Client: The target is a serine--tRNA ligase from an unclassified Bacteroidota, possibly only one domain of it. What surface does the binder have to cover?

Consultant: A mostly helical face. One part is greasy, rich in isoleucine, valine and leucine with an alanine, a cysteine and a phenylalanine. Around it sit charged residues, both acidic and lysine, and the chain's tail end lies at one edge.

Client: Here are the two chains, each numbered from its first residue.
Target: MEQLVNSIITKSKKLVKDRQKLLEENEQLKVQIQDLKQGKSLNKIRIDELLEKQKIQQIAGVFGKEEKKTSLRKIDEVVREVDRCIALLNT
Starting binder: SMTPEEREEKREAALGIAAATILFSKHGSEASDRFVERVMREASKMSPEKQEIVREAFERVEKAL

The two are predicted to dock like this:
């Protein structure tokens, strides 16, 4: 009788301790998942910003590229390209 | 009234206009001043929706350059 009661008490205490440990581990994993999700969202925002900047710099490179012999042609090309862009906007 | 594809295409065209205008305006010549004035005049004729696309493009280019 006494040995059975003591065994139940010991096993019950272990179950409570094990449950508390698992709950703590579960909470730690939930925090880690949230941190990873936030990091993923921030990375997507940063990637989109870098892609936009790269696109703008490529466009600016078309208009700002310098060659000794082609300065006047470059001006004409810029005006023509802008006129094409204005026409596209007006469609 | 615009499809998402049309809006993105017009946004890219507006980025080109903004980049050319900002870069050209830095040279400070009579030709560049006339070009900038022409661009502003054409933009003023556009619908409010297109003017907003152009305005946003200028802001984006100024931030990126």

Consultant: Nothing here has been tested at the bench: the structures are computed, and each effect is called from how a structure prediction model scores the interface. The starting binder, a three-helix miniprotein, is the first working design, and the model finds no dependable placement for it on the target.

Client: The first edit is K50E, on the binder's helix 3. It swaps a positive side chain for a negative one. What does K50 touch?

Consultant: Nothing that can be named, since the pose is unsettled. K50E is computed to be unfavorable, so K50 stays. E50 has no dependable contacts either, so the contacts cannot say why.

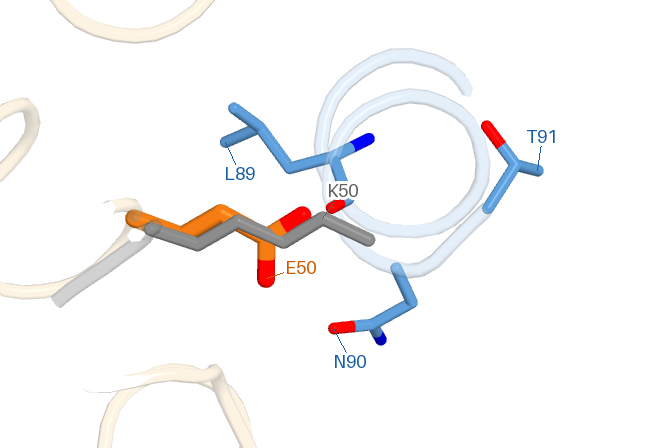
K50E, shown with target residues L89, N90 and T91; the old side chain is gray, the new one orange and the target blue. Dashes in these pictures mark polar contacts in a single prediction; a bond that most other predictions lack is treated as absent in the text.

Client: The next design is R38N/K50E. It repeats the charge reversal and also replaces an arginine on helix 2 with a small neutral residue.

Consultant: Neither old residue has a reliable partner. The pair is computed to be unfavorable, and the working design is unchanged. With no settled pose before or after, the effect can't be divided between the edits or traced to a contact.

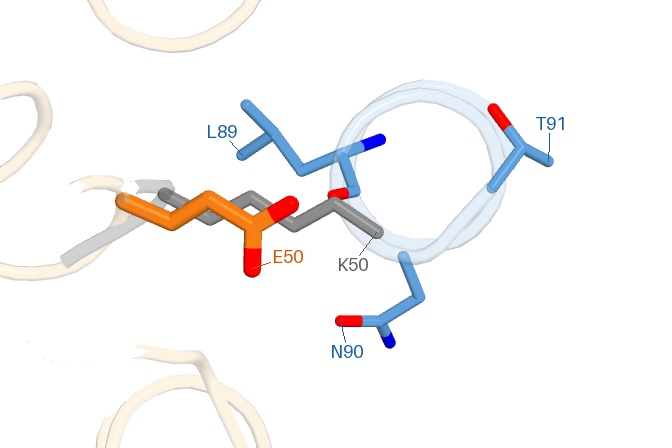
K50E from the paired design R38N/K50E, near target residues L89, N90 and T91.

Client: Then A13M/A20M/M46N. Two helix 1 alanines become long methionines, and a loop methionine becomes polar.

Consultant: All three positions start without defined contacts. Together the edits are computed to be unfavorable and are dropped. The model still offers no firm placement, so the reason stays open.

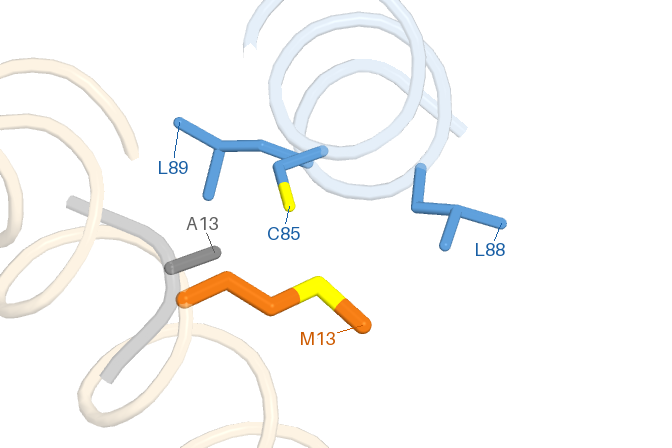
A13M from the triple design, with target residues C85, L88 and L89.

Client: Next is G16T/L23A, both on helix 1. Glycine gains a side chain, while leucine shrinks to alanine.

Consultant: The old residues again have no assignable contacts. This design is computed to be strongly favorable, and both edits are carried forward. A confident pose now appears: T16 packs against target I59 and C85, and A23 against A60 and F63. A small residue at 23 may let the helix sit close, but the two edits were never separated.

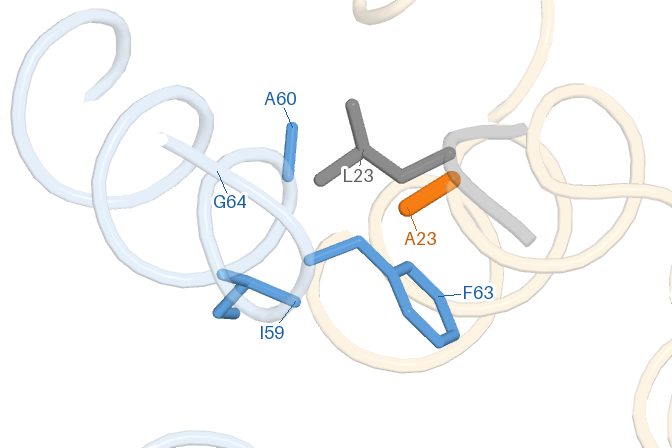
L23A, with target residues I59, A60, F63 and G64 around it.

Client: With a pose to read, consider R38Y/V61F. What do the old residues do?

Consultant: On helix 2, R38 forms a salt bridge with target D83. On helix 3, V61 packs on I56. The double edit is computed to be unfavorable, so both originals remain. Y38 keeps a hydrogen bond to D83 and adds packing on I86, while F61 still meets only I56. Elsewhere, binder R11 loses its salt bridge with target E52, and T16 and A19 lose I59. Giving up the positive charge facing D83 is a plausible part of the cost.

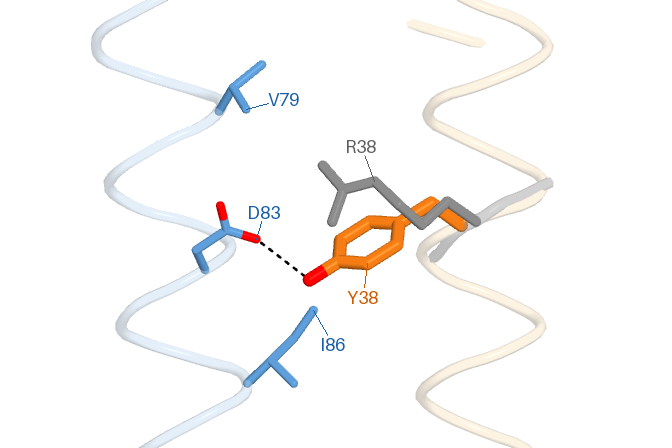
R38Y, with target residues V79, D83 and I86.

Client: L15F puts an aromatic ring on helix 1, where L15 packs on target E52. Does the larger side chain fit?

Consultant: L15F is computed to be favorable, and F15 joins the working design. F15 reaches K55 and I56 as well as E52, and T16 gains a hydrogen bond to K55. Some contacts go, including R11's salt bridge with E52. The likely gain is the broader greasy surface of the ring.

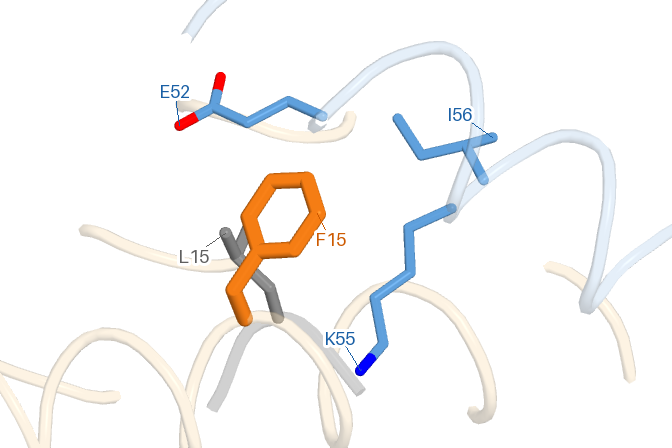
L15F, with target residues E52, K55 and I56.

Client: F35Y adds just a hydroxyl to a helix 2 phenylalanine that packs on V79 and V82.

Consultant: Computed effect: unfavorable, so F35 stays. Y35 keeps both valines and even gains a hydrogen bond to the backbone of V79, while A23 loses A60 and E42 loses I86. Perhaps a polar group is poorly placed beside valines, though the contacts at 35 alone don't show a loss.

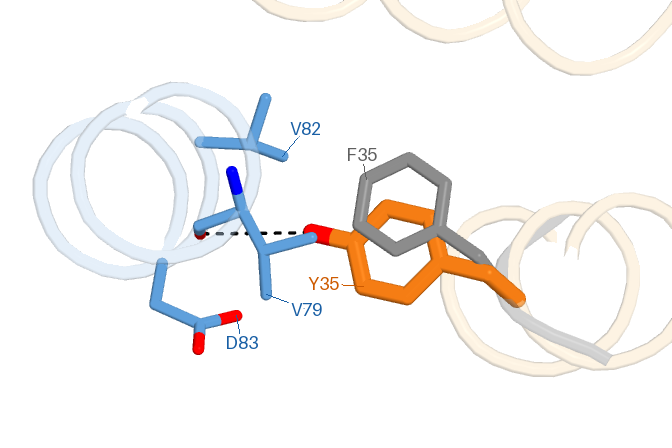
F35Y, with target residues V79, V82 and D83.

Client: What about R60M on helix 3? R60 holds a salt bridge with target E52.

Consultant: The edit is computed to be unfavorable, and R60 is kept. M60 has only marginal contact with E52. Methionine carries no charge to answer the glutamate, which probably explains the drop.

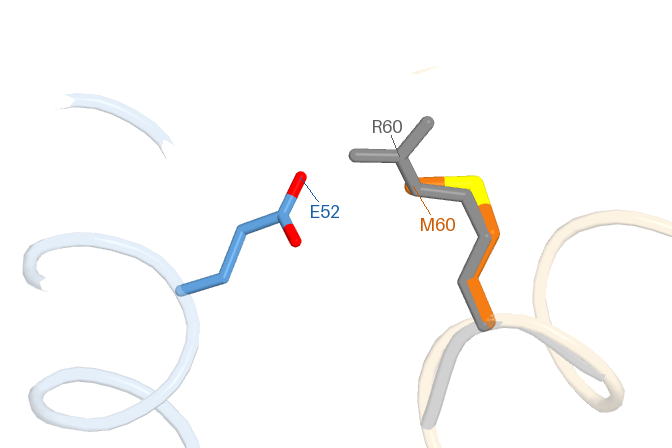
R60M, with target residue E52.

Client: A14V/K50R enlarges a helix 1 alanine that hardly meets L89. It also trades one positive residue for another at K50, whose side chain hydrogen-bonds to the backbone of L89 and T91 and packs on L89.

Consultant: Together they are computed to be unfavorable, and neither is adopted. V14 does pack on L89, but R50 keeps only its packing there and loses both hydrogen bonds. K10 also loses its hydrogen bonds at L88 and T91. So charge alone may not replace lysine at 50, though V14 could share the blame.

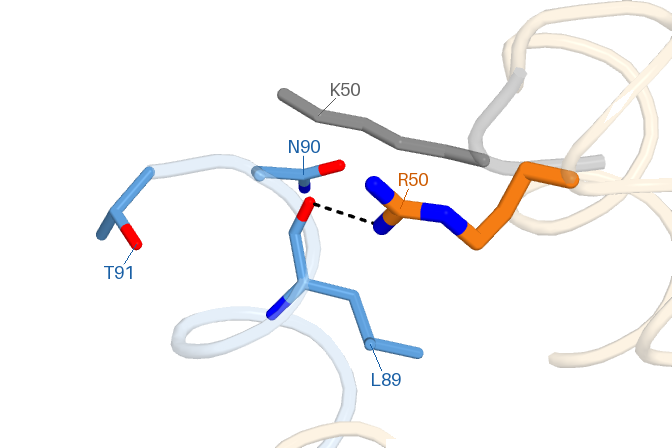
K50R, with target residues L89, N90 and T91.

Client: T16K/F24E places two charged residues on helix 1. What would they displace?

Consultant: T16 hydrogen-bonds to K55 and packs on K55 and C85; F24 packs on F63, I75 and V79. The pair is computed to be strongly unfavorable, leaving the working design as it was. K16 keeps only C85, and E24 only I75. A charge among greasy residues at 24, and a lysine near target K55, are both reasonable suspects, but the design doesn't separate them.

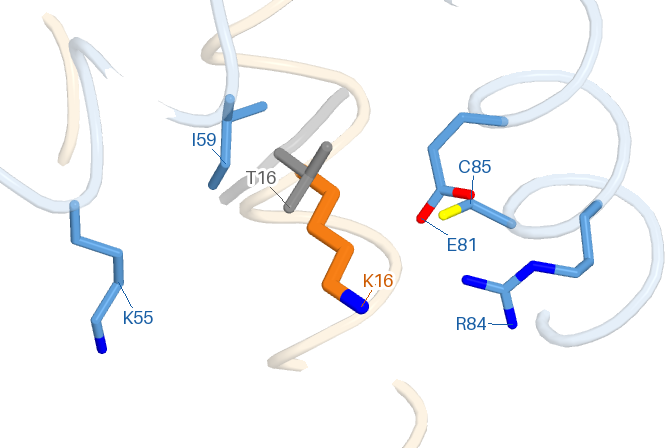
T16K, with target residues K55, I59, E81, R84 and C85.

Client: Now A13V/F15H/V39I. A13 packs on C85, F15 on E52, K55 and I56, and V39 on helix 2 only grazes V82.

Consultant: The triple edit is computed to be strongly unfavorable and is set aside. V13 adds L88 and I39 packs properly on V82, yet H15 retains only E52. The smaller, more polar ring at 15 may outweigh those gains, but that remains an inference from a combined design.

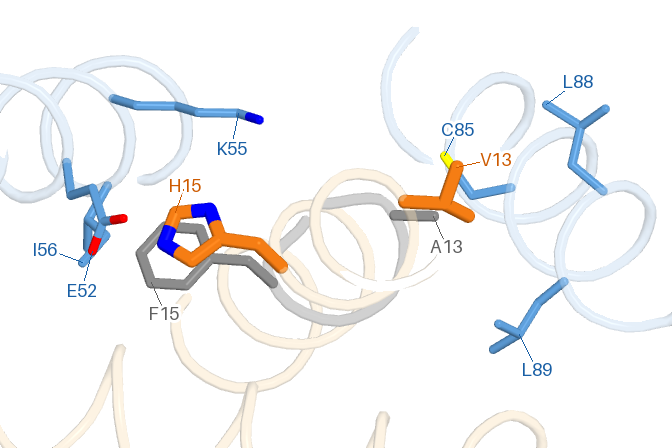
F15H and A13V, with target residues E52, K55, I56, C85, L88 and L89.

Client: F15L/I53L/R60Q returns position 15 to leucine, reshapes I53, which hardly meets L89, and removes the charge that pairs R60 with E52.

Consultant: This design is computed to be strongly unfavorable; F15, I53 and R60 all stay. L15 now only brushes E52, Q60 has no steady partner, and L53 is no different from I53. A new salt bridge from binder E12 to K55 evidently doesn't compensate. Lost greasy contact at 15 and lost charge at 60 both fit the result.

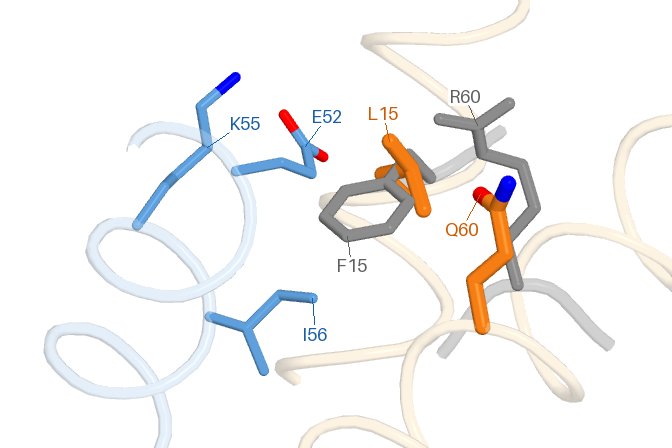
F15L and R60Q, with target residues E52, K55 and I56.

Client: F24M/F35K/M46F changes three greasy positions. F24 covers F63, I75 and V79, F35 covers V79 and V82, and M46 packs on L89.

Consultant: As a set, they are computed to be unfavorable, so none is kept. F46 gains I86 and N90, but M24 keeps only F63 and K35 only V79. Trading aromatic surface for a flexible chain and a charged one likely costs more than F46 returns.

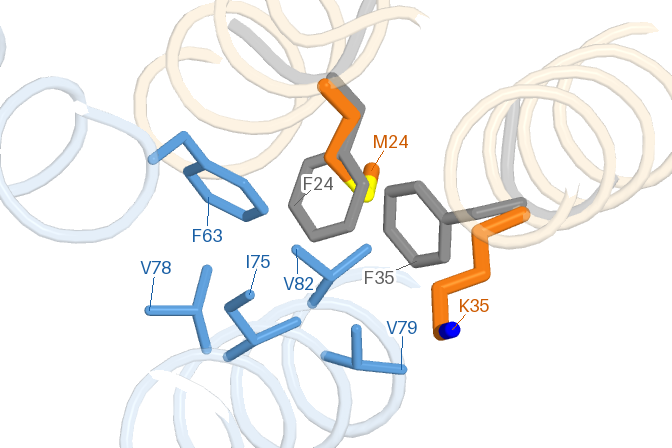
F24M and F35K, with target residues F63, I75, V78, V79 and V82.

Client: R60Y revisits the residue that pairs with E52, this time with a side chain that can both pack and hydrogen-bond.

Consultant: Even so, it is computed to be strongly unfavorable, and the arginine remains. Y60 both packs on and hydrogen-bonds to E52, and R11 gains a salt bridge there, while T16 loses its packing on K55. These contacts don't explain so large a drop. Loss of the positive charge at 60 is consistent with it, but no more than that.

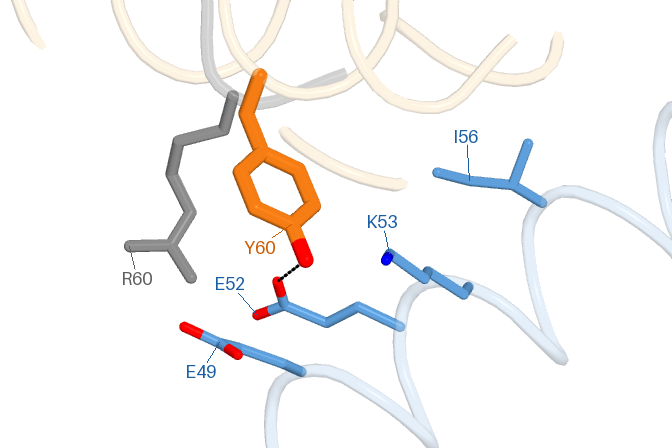
R60Y, with target residues E49, E52, K53 and I56.

Client: I17Y puts a bulky, partly polar ring on helix 1, where I17 packs on C85 and I86.

Consultant: The prediction is strongly unfavorable, so I17 stays. Y17 holds on to I86 but loses C85, and A23 loses A60. The ring is probably too large for this close, greasy spot.

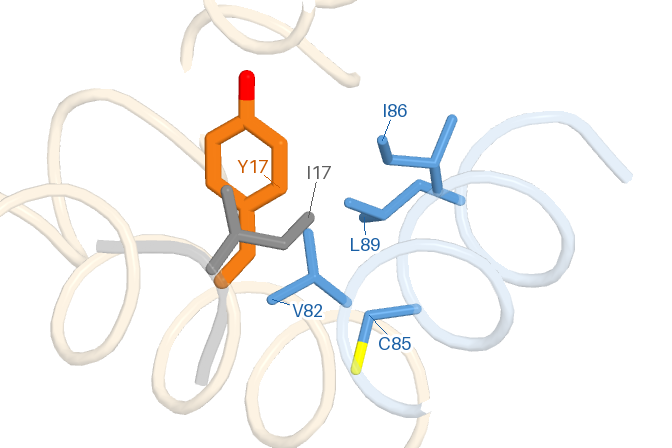
I17Y, with target residues V82, C85, I86 and L89.

Client: E9N/M46L/A64L touches three regions. E9 packs on L88, M46 on L89, and A64, near the end of helix 3, barely reaches K53 and I56.

Consultant: Together these are computed to be favorable, and all three enter the working design. L64 now packs on E49, E52, K53 and I56. L46 still meets L89, while N9 nearly loses L88. I17 gains L89 and R60 adds packing on E52, though T16's hydrogen bond to K55 goes. The greasy reach of L64 is the clearest contact gain, but the edits weren't tested apart.

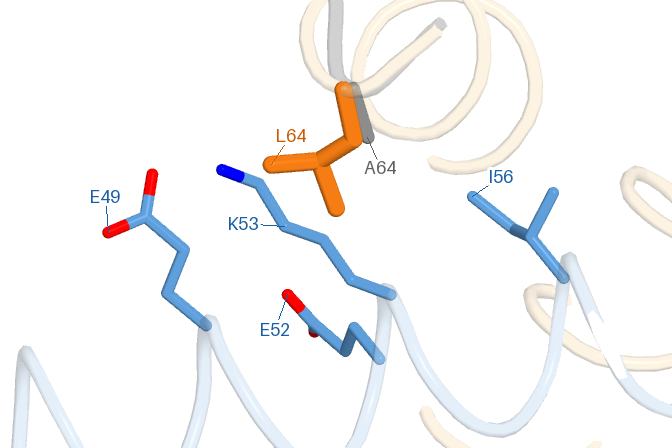
A64L, with target residues E49, E52, K53 and I56.

Client: And A23G/E42A/R60F? A23 packs on A60, E42 on I86, and R60 both packs on E52 and forms a salt bridge with it.

Consultant: The combination is computed to be strongly unfavorable, and the working design stands. G23 makes only slight contact with A60 and F63, A42 still packs on I86, and F60 shifts to K53 and I56, abandoning E52. F15 and T16 also lose K55. The missing charge at 60 is again a likely contributor, not a proven one.

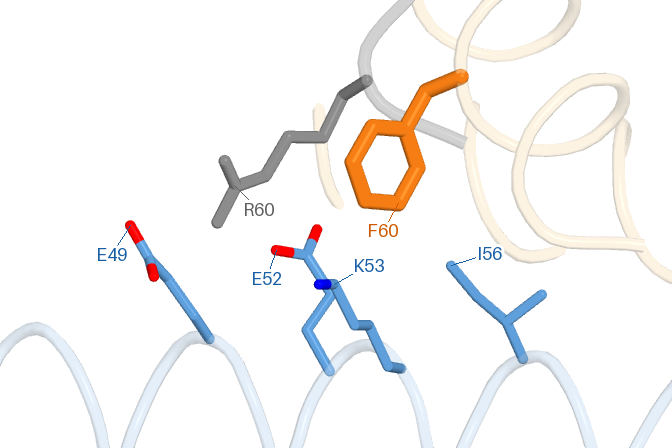
R60F, with target residues E49, E52, K53 and I56.

Client: Which design ends up best?

Consultant: The one carrying L15F, G16T, L23A, E9N, M46L and A64L, computed to be strongly favorable against the start and with a confident modelled interface.
Final binder: SMTPEERENKREAAFTIAAATIAFSKHGSEASDRFVERVMREASKLSPEKQEIVREAFERVEKLL

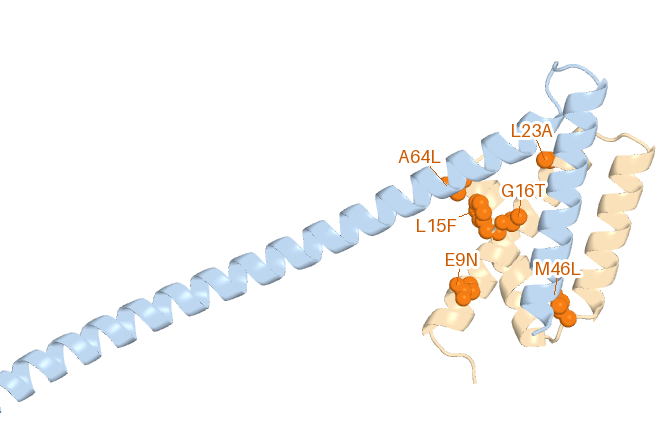
The whole final complex, with the target pale blue, the binder pale orange and the side chains that differ from the start as orange spheres.

Client: What does this target want from a binder?

Consultant: The predictions favor a greasy helix 1. F15 is the best supported choice, covering E52, K55 and I56: it improves on leucine when tested alone. I17 suits C85, I86 and L89, where tyrosine does poorly. F24 and F35 cover the phenylalanine, isoleucine and valine patch; F35Y is unfavorable alone, while the other swaps at these two positions fail only in combinations. Small residues, T16 and A23, suit the closer stretch, though they arrived together.

At the rim, the predictions favor positive charge facing acid. R60 opposite E52 is the firmest case, since methionine and tyrosine each fail alone and glutamine and phenylalanine fail in company. R38 opposite D83 is more tentative. K50, with K10, reaches the backbone near the target's tail end; glutamate at 50 is unfavorable alone, though judged before any pose existed, and arginine only alongside A14V. L64 and L46 add greasy contact, with credit shared among their edits.

What to avoid, on these predictions, is charge or added polarity in the greasy patch, oversized rings at 17, and neutral replacements for R60. New contacts by themselves are no guarantee: R60Y gains several and still scores much worse.